Substitutions in an antibody Fv against a Paraburkholderia DUF2622 domain-containing protein

Target, the Paraburkholderia DUF2622 domain-containing protein, possibly one domain of it (residues unprefixed): MSRFITRVELYGTPSRQDYDNLHAAMEVRGFARTIRGDNGTVYKLPTATYYGEGLLTPEQVRQQAANAAFSVWNSCAVFTCEAMDSSWSGLELA

Starting Fv (heavy chain H:, light chain L:, each numbered sequentially): VH: QVQLLESGAELARPGASVKLSCKASGYTFGTYAMQWVRQRPGQGLEWIGAISAYSGDTRYSQKFKGKATLTADTSSSTASMQLSSLASEDSAVYYCARNDFVPAYWGQGTSVTVSS VL: DIQMTQSPSSLSASLGGKVTITCKANQDINKFLAWYQHKPGKGPRLLIYYANTLLSGISSRFSGSGSGRDYSFSISNLEPEDAATYYCLQTYSATRTFGGGTKLEIK

Predicted starting complex, target first:
């Protein structure tokens, strides 16, 4: 299973509800809003940043994320990379 | 190792309700969605719906709106499906599956039999 | 919901032969389609995803193809263990949809 980090940005003047709708659309497609550290502790990712594991390539994961984003907003950017390792600071506990 | 353990077989009468459970292990339950699928005898697989264990948000197939209600309990790492107003056509094997980009982790199935 | 039309609904074939199953979506699903094998008493088994990508550990006798709305799945050099029901699943939409299934019998 490959691991992926995806960031979605909604352009224009999205409301909080628009981001909530994005989160729901992403979550039911296998994108998580949390990430697990080496010690098992679970952290919240930054807004509209998602973790996923799966069988797809980065391009295919990005397409899935774009499908979710365009189902709720018509102008967005989507960035996906395959994560070999991750590091973070300042994240809230989930 | 991701494992999904479904509850045991159910016998019910028409008009009753049953609640099926799917206990997850080997991953952080609250970070992923869970989906449900059924197979009636002699019929194909039917996708029922999915629930985010994180937010509680759901998606249902049109056919199962009003029939199925999905819930998730992070404290027990258990996803549940309540089937209401049972009829003979609800007799089936019901599967849970972790809702990955492409679902690969499935429960063993729960048999529900509705008889008068 | 996206409609998936799978054909045929059943077929019989001889050991060592080849079979082909098709699924047609009522809209473009951009190759977000998976193929599953299902045997009684077990959960569905993933074989192929993204239309044509074979899951690691699955025999290369299984193959998939297609794009847009039209997809195909084939099994070559049939073995007795291939007797099962096969399903396509569109994974394009959040409300996923199976094809009607194809029951394969091996003579």
């Amino acid at each position: 299973m490959s691991r992926f980090i995806t960031r979605v940005e909604l352009y224009g003047t999205p409301s909080r509800q628009d981001y909530d709708n994005l989160h729901a659309a992403m979550e039911v497609r296998g994108f998580a809003r949390t990430i697990r550290g080496d010690n098992g502790t679970v952290y919240k990712l930054p807004t509209a940043t998602y973790y996923g594991e799966g069988l797809l390539t980065p391009e295919q994961v990005r397409q899935q994320a774009a499908n979710a984003a365009f189902s709720v907003w018509n102008s967005c950017a989507v960035f996906t990379c395959e994560a070999m390792d991750s590091s973070w600071s300042g994240l809230e506990l989930a | 190792q991701v494992q999904l353990l479904e509850s045991g077989a159910e016998l019910a009468r028409p008009g009753a309700s049953v609640k099926l459970s799917c206990k997850a292990s080997g991953y952080t339950f609250g970070t992923y969605a869970m989906q449900w699928v059924r197979q009636r005898p002699g019929q194909g697989l039917e996708w029922i719906g999915a629930i985010s264990a994180y937010s509680g948000d759901t998606r249902y197939s049109q056919k199962f709106k009003g029939k199925a209600t999905l819930t998730a309990d992070t404290s027990s790492s258990t996803a549940s499906m309540q089937l209401s107003s049972l009829a003979s056509e609800d007799s089936a094997v019901y599967y849970c599956a972790r809702n990955d980009f492409v679902p690969a982790y499935w429960g063993q199935g729960t048999s529900v039999t509705v008889s008068s | 919901d996206i409609q998936m039309t799978q054909s045929p609904s059943s077929l019989s074939a001889s050991l060592g032969g080849k079979v082909t199953i098709t699924c047609k979506a009522n809209q473009d699903i951009n190759k977000f389609l998976a193929w599953y094998q299902h045997k009684p008493g077990k959960g569905p088994r993933l074989l192929i995803y993204y239309a044509n990508t074979l899951l690691s550990g699955i025999s290369s006798r299984f193959s998939g193809s297609g794009s847009g709305r039209d997809y195909s799945f084939s099994i070559s050099n049939l073995e007795p263990e291939d007797a099962a029901t096969y399903y396509c699943l569109q994974t394009y939409s959040a409300t996923r949809t199976f094809g009607g299934g194809t029951k394969l019998e091996i003579k």

All structures here are computed, and each binding outcome is a prediction from the modeled interface, not a measurement.

Step 1. We pair H:Y54→W with L:F32→Y, and the predicted call is much weaker binding. In the incumbent, H:Y54 of CDR-H2 rests on R33 and T34, and L:F32 of CDR-L1 on Q60, Q63 and Q64. The variant cannot be placed reliably, so neither the larger ring nor the added hydroxyl can be singled out.

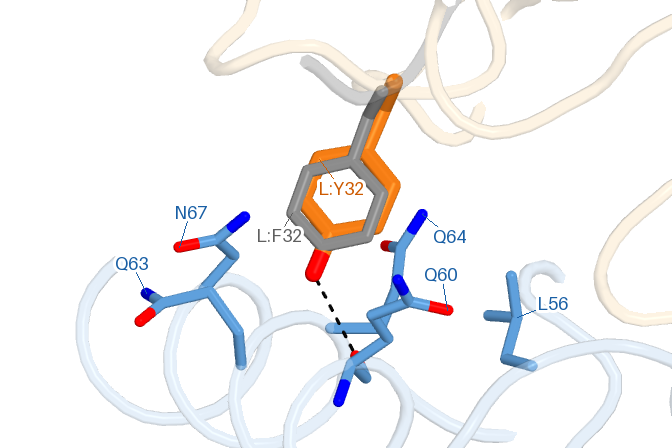
L:F32→Y near Q60, Q63 and Q64, with the old side chain gray, the new one orange and target residues blue. In every panel, a dashed line is a polar contact in that particular model; only those that persist from model to model count as bonds in the text.

Step 2. Introducing H:Y54→F and H:S55→W lowers predicted affinity. The phenylalanine keeps T34 and trades R33 for V42, the tryptophan lies against R33, T34 and K44, and L:A94 settles onto V28. But the hydrogen bond from H:S55 to E27 is gone, and the new packing may not repay it.

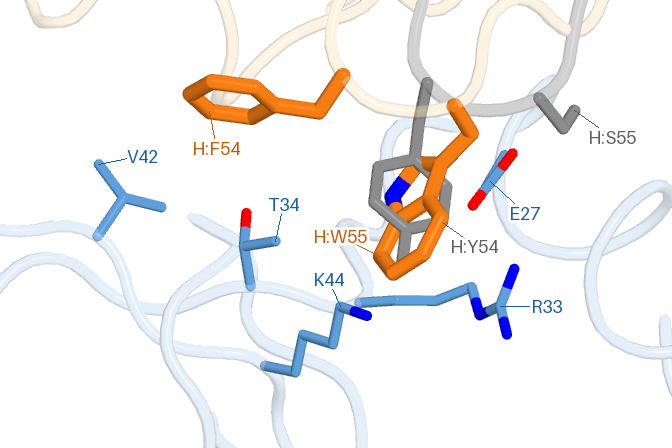
H:Y54→F and H:S55→W with E27, R33, T34, V42 and K44.

Step 3. Together, H:R98→T and L:Y92→R seem to hurt modeled binding badly. H:R98, at the base of CDR-H3, has no stable target contact, while L:Y92 of CDR-L3 leans on N67. Losing loop support or bringing positive charge near R29 could be responsible, but the variant gives no trustworthy pose to check.

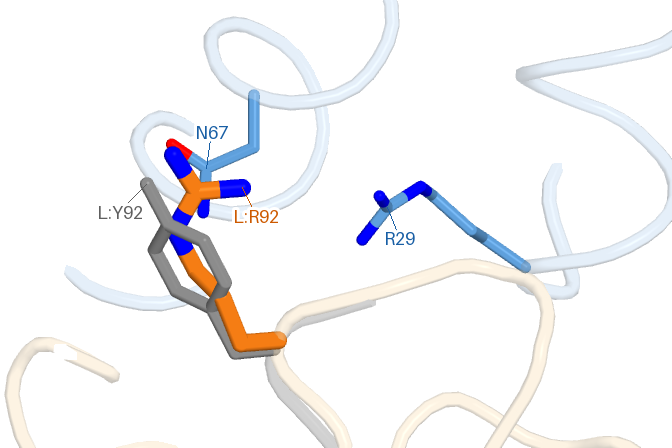
L:Y92→R with R29 and N67.

Step 4. The variant with H:S52→L and H:R98→K is a poorer predicted binder than the incumbent. The lysine only grazes E53. In CDR-H2, leucine packs against E27 and V28 but cannot make the serine's hydrogen bond to E27. H:S55 also loses its bond to E27 and H:D57 leaves A24, suggesting that leucine crowds the loop.

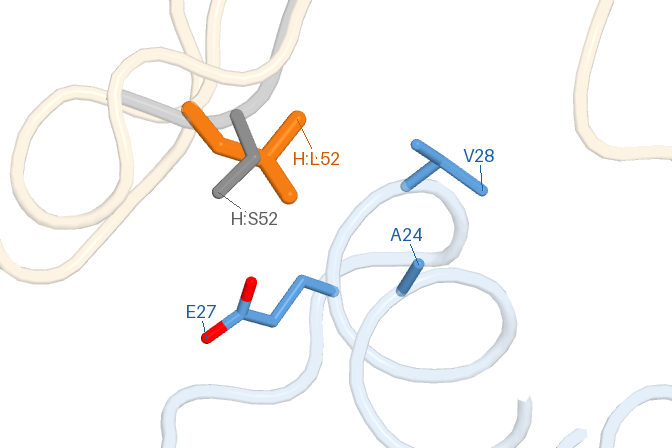
H:S52→L with A24, E27 and V28.

Step 5. For H:Y54→S with L:A94→W, the prediction is reduced binding. The serine hydrogen-bonds to E27 but gives up the ring's packing on R33 and T34. The tryptophan covers V28 and R29, which alanine only brushed. Either the lost ring or the added bulk could outweigh these gains.

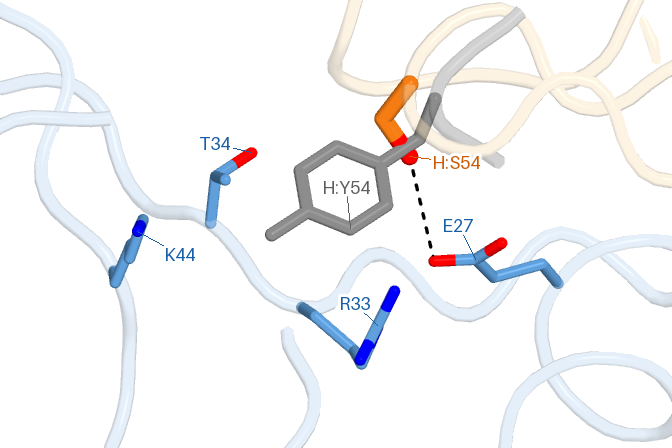
H:Y54→S with E27, R33 and T34.

Step 6. Introducing L:T95→L decreases computed affinity. Neither side chain at this CDR-L3 position makes lasting contact with the target, so the contacts offer no explanation. An effect on loop shape is possible.

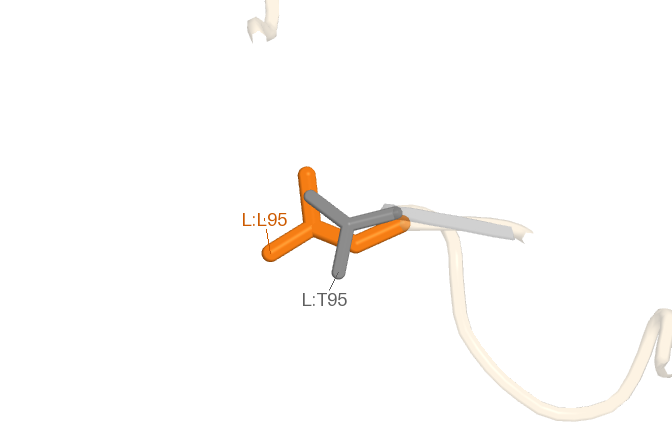
L:T95→L, with no target residue close enough to draw.

Step 7. The combination of H:D57→Y and L:S93→D appears to help predicted binding greatly. H:D57 touched A24 but held its carboxylate close to that of E27. Tyrosine removes the like charge and spreads over H23, A24 and E27 on the target helix. L:D93, like the serine, only skims R29, though its charge is complementary, and H:F101 slips off G54. The tyrosine looks the likelier contributor, but it is not tested alone. Both substitutions enter the incumbent.

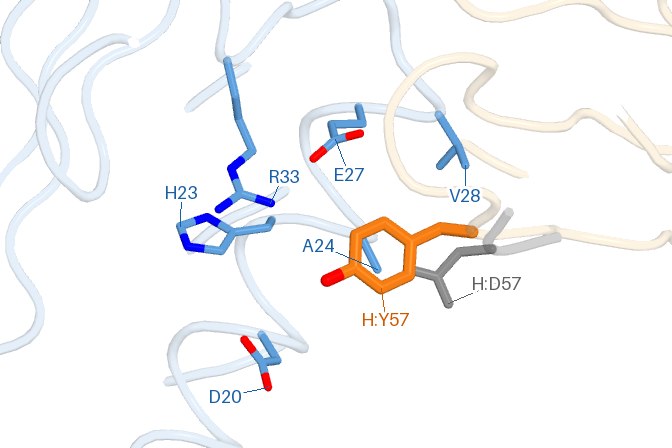
H:D57→Y with H23, A24 and E27.

Step 8. With H:F101→R and L:N30→Q, the Fv is expected to bind far less well than the incumbent. H:F101 of CDR-H3 sits among G30, F31, G52, E53, L56 and V61. Arginine keeps much of that site and hydrogen-bonds to the G30 and E53 backbones, but loses L56. L:Q30 retains the asparagine's bond to Q63 and adds one to N67. Meanwhile L:F32 leaves Q60, and the backbone bonds from L:T91 to Q64 and L:Y92 to R29 disappear. I suspect a charge is poorly accommodated in this largely nonpolar pocket.

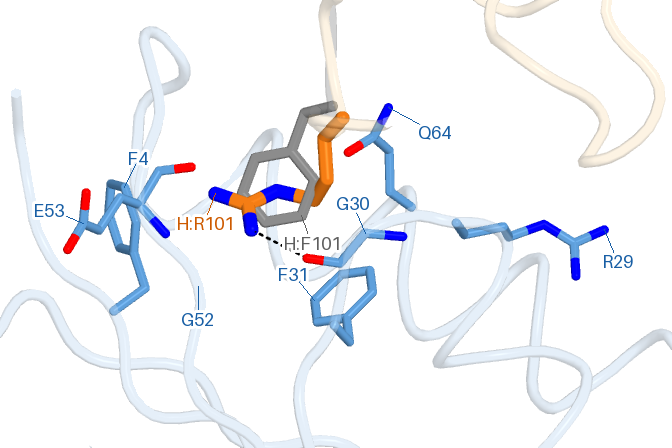
H:F101→R with F4, G30, F31, G52 and E53.

Step 9. Next come L:T91→D and L:Y92→N, and the predicted call is weaker binding. Both keep their backbone bonds, to Q64 and R29 respectively. The backbones of L:D91 and L:D93 now also bond to R29, and L:N92 replaces ring packing on N67 with hydrogen bonds, while L:N30 loses Q63. Extra polar contacts may gain little where water can supply the same bonds.

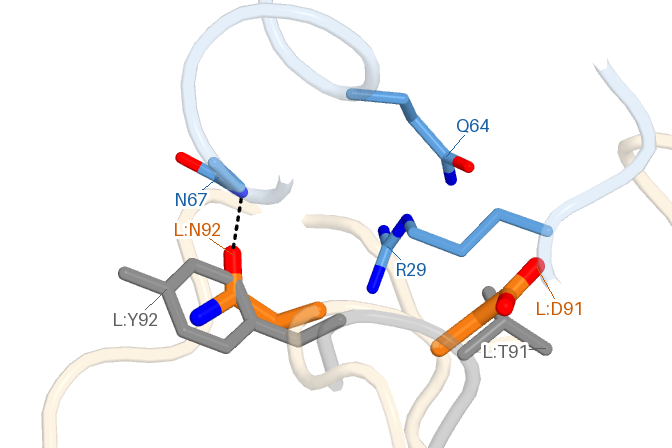
L:T91→D and L:Y92→N with R29, Q64 and N67.

Step 10. Introducing H:Y57→R and L:Y50→N sharply lowers predicted affinity. Arginine keeps A24 and forms a salt bridge with D20, but abandons H23 and E27 and approaches the like-charged R33. In CDR-L2, L:N50 keeps the tyrosine's contact with Q60 and hydrogen-bonds to it and to the L55 backbone. H:F101 regains G54, and L:N30 loses Q63. The new polar contacts seem a poor exchange for two aromatic rings.

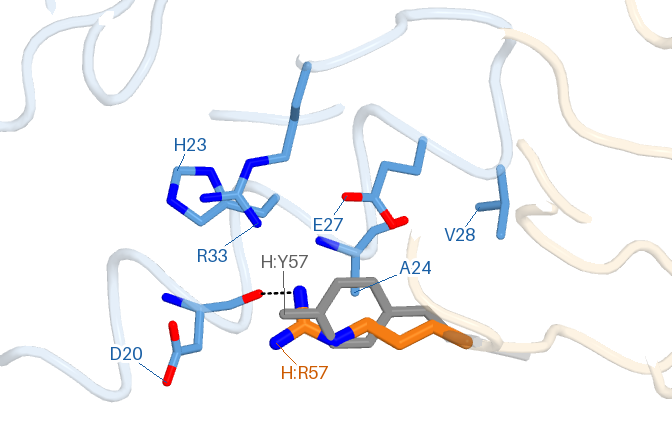
H:Y57→R with D20, H23, A24, E27 and R33.

Step 11. The H:R59→D change seems to hurt modeled binding. Both side chains pack against V28, so the contacts alone do not account for it. Arginine's long aliphatic stem may suit valine better, and a carboxylate may be unwelcome near the helix carrying E27.

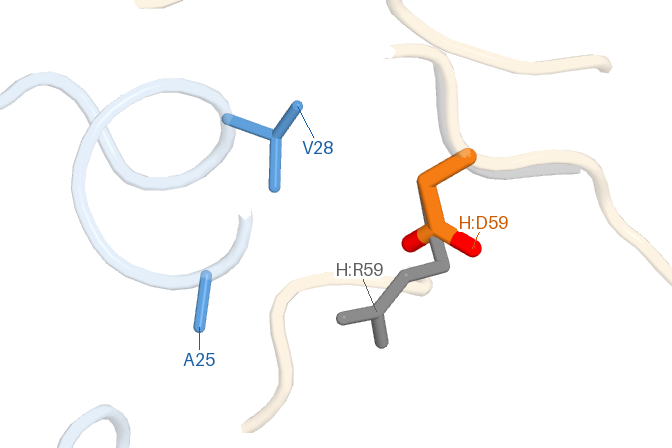
H:R59→D with A25 and V28.

Step 12. The variant carrying H:S55→T and L:Y50→F is a far weaker predicted binder than the incumbent. Threonine keeps the hydrogen bond to E27 and adds packing, phenylalanine stays on Q60, and H:F101 picks up G54. Nothing in these contacts explains so large a drop from adding a methyl and removing a hydroxyl.

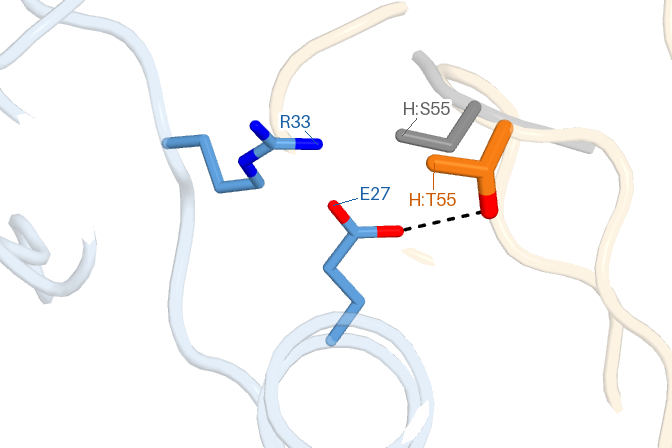
H:S55→T with E27 and R33.

Step 13. For H:S52→A with H:Y105→K, the prediction is enhanced binding. Alanine still packs on E27 without the serine's hydrogen bond, and the CDR-H3 lysine gives up the tyrosine's marginal contact with M1. Around them, H:T31 meets E53, H:D100 forms a backbone-to-backbone bond with L55, H:N99 shifts its hydrogen bond from the V28 backbone to that of R29, and H:Y54 leaves R33. The gain may come from this reseating, which either substitution could cause. Both are carried forward.

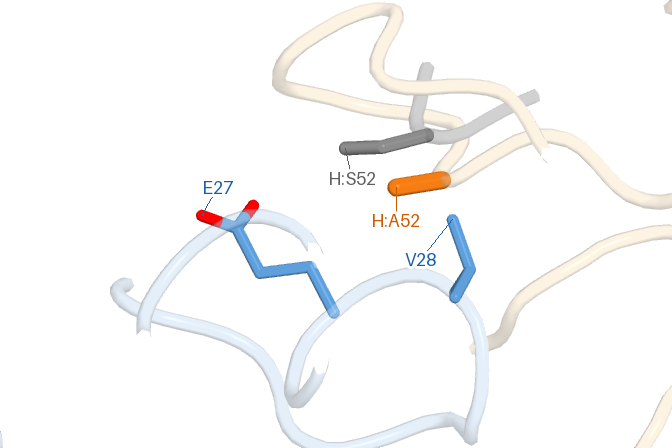
H:S52→A with E27 and V28.

Step 14. Introducing H:G30→T increases computed affinity. In CDR-H1, glycine just brushes A32, whereas threonine also reaches lightly to T34 and V42. These contacts are thin evidence, and the threonine may also help by restricting a flexible loop. It joins the incumbent.

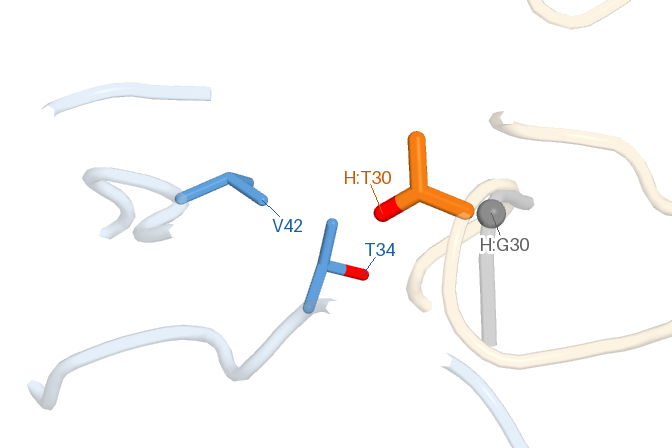
H:G30→T with T34 and V42.

Step 15. Together, H:Y57→I and L:F32→T appear to hurt predicted binding severely. Isoleucine holds A24 but loses H23 and E27. Threonine only grazes Q64 and N67, where phenylalanine covered Q60, Q63 and Q64. H:T31 also leaves E53, and H:D100 loses both M1 and its backbone bond to L55. The smaller side chains probably cannot span these helical surfaces, though their effects are not separated.

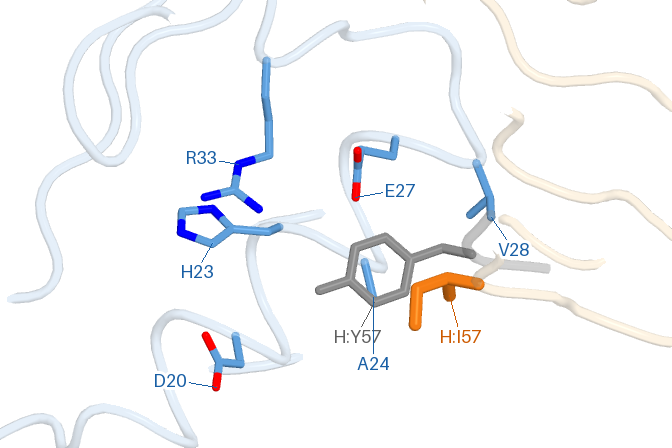
H:Y57→I with H23, A24 and E27.

The best design is the incumbent from step 14, carrying H:G30→T, H:S52→A, H:D57→Y, H:Y105→K and L:S93→D. It is predicted to bind far better than the start, with a confidently modeled interface.

Final sequence: VH: QVQLLESGAELARPGASVKLSCKASGYTFTTYAMQWVRQRPGQGLEWIGAIAAYSGYTRYSQKFKGKATLTADTSSSTASMQLSSLASEDSAVYYCARNDFVPAKWGQGTSVTVSS VL: DIQMTQSPSSLSASLGGKVTITCKANQDINKFLAWYQHKPGKGPRLLIYYANTLLSGISSRFSGSGSGRDYSFSISNLEPEDAATYYCLQTYDATRTFGGGTKLEIK

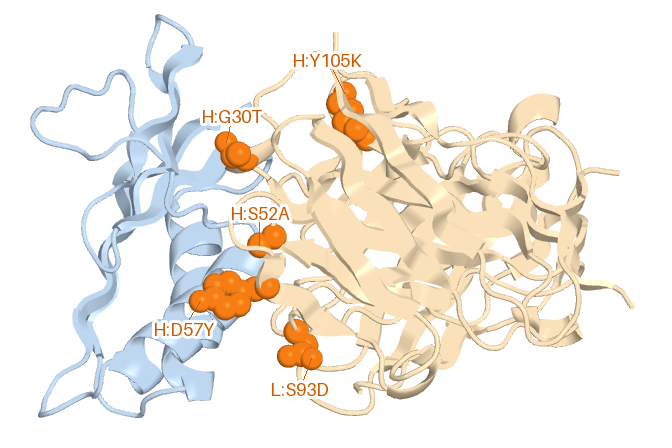
The final complex, with the target pale blue, the binder pale orange and side chains that differ from the start as orange spheres.

Against this target, the predictions favor an aromatic center: H:F101 in the pocket lined by F4, F31, L56 and V61. Rings also suit the surrounding surfaces, with H:Y57 on H23, A24 and E27, H:Y54 on T34, L:F32 and L:Y50 at the Q60 helix, and L:Y92 on N67. Beside E27 and V28, they favor a small residue at H:52, a serine hydrogen-bond donor at H:55 and arginine over aspartate at H:59. Threonine is preferred to glycine at H:30.

In the final model, L:D93 forms a salt bridge with R29, and CDR-H1 hydrogen-bonds to R36 and E53. H:N99, H:D100 and L:Y49 bond to the target backbone at R29 and L55, while L:N30 and L:T91 hold Q63 and Q64.

The predictions argue against acidic side chains near E27, bulk at H:52 or H:55, a charge at H:101, and trading aromatic packing for extra polar bonds. Most of these preferences come from paired substitutions, so they are firmer as a pattern than at any one position.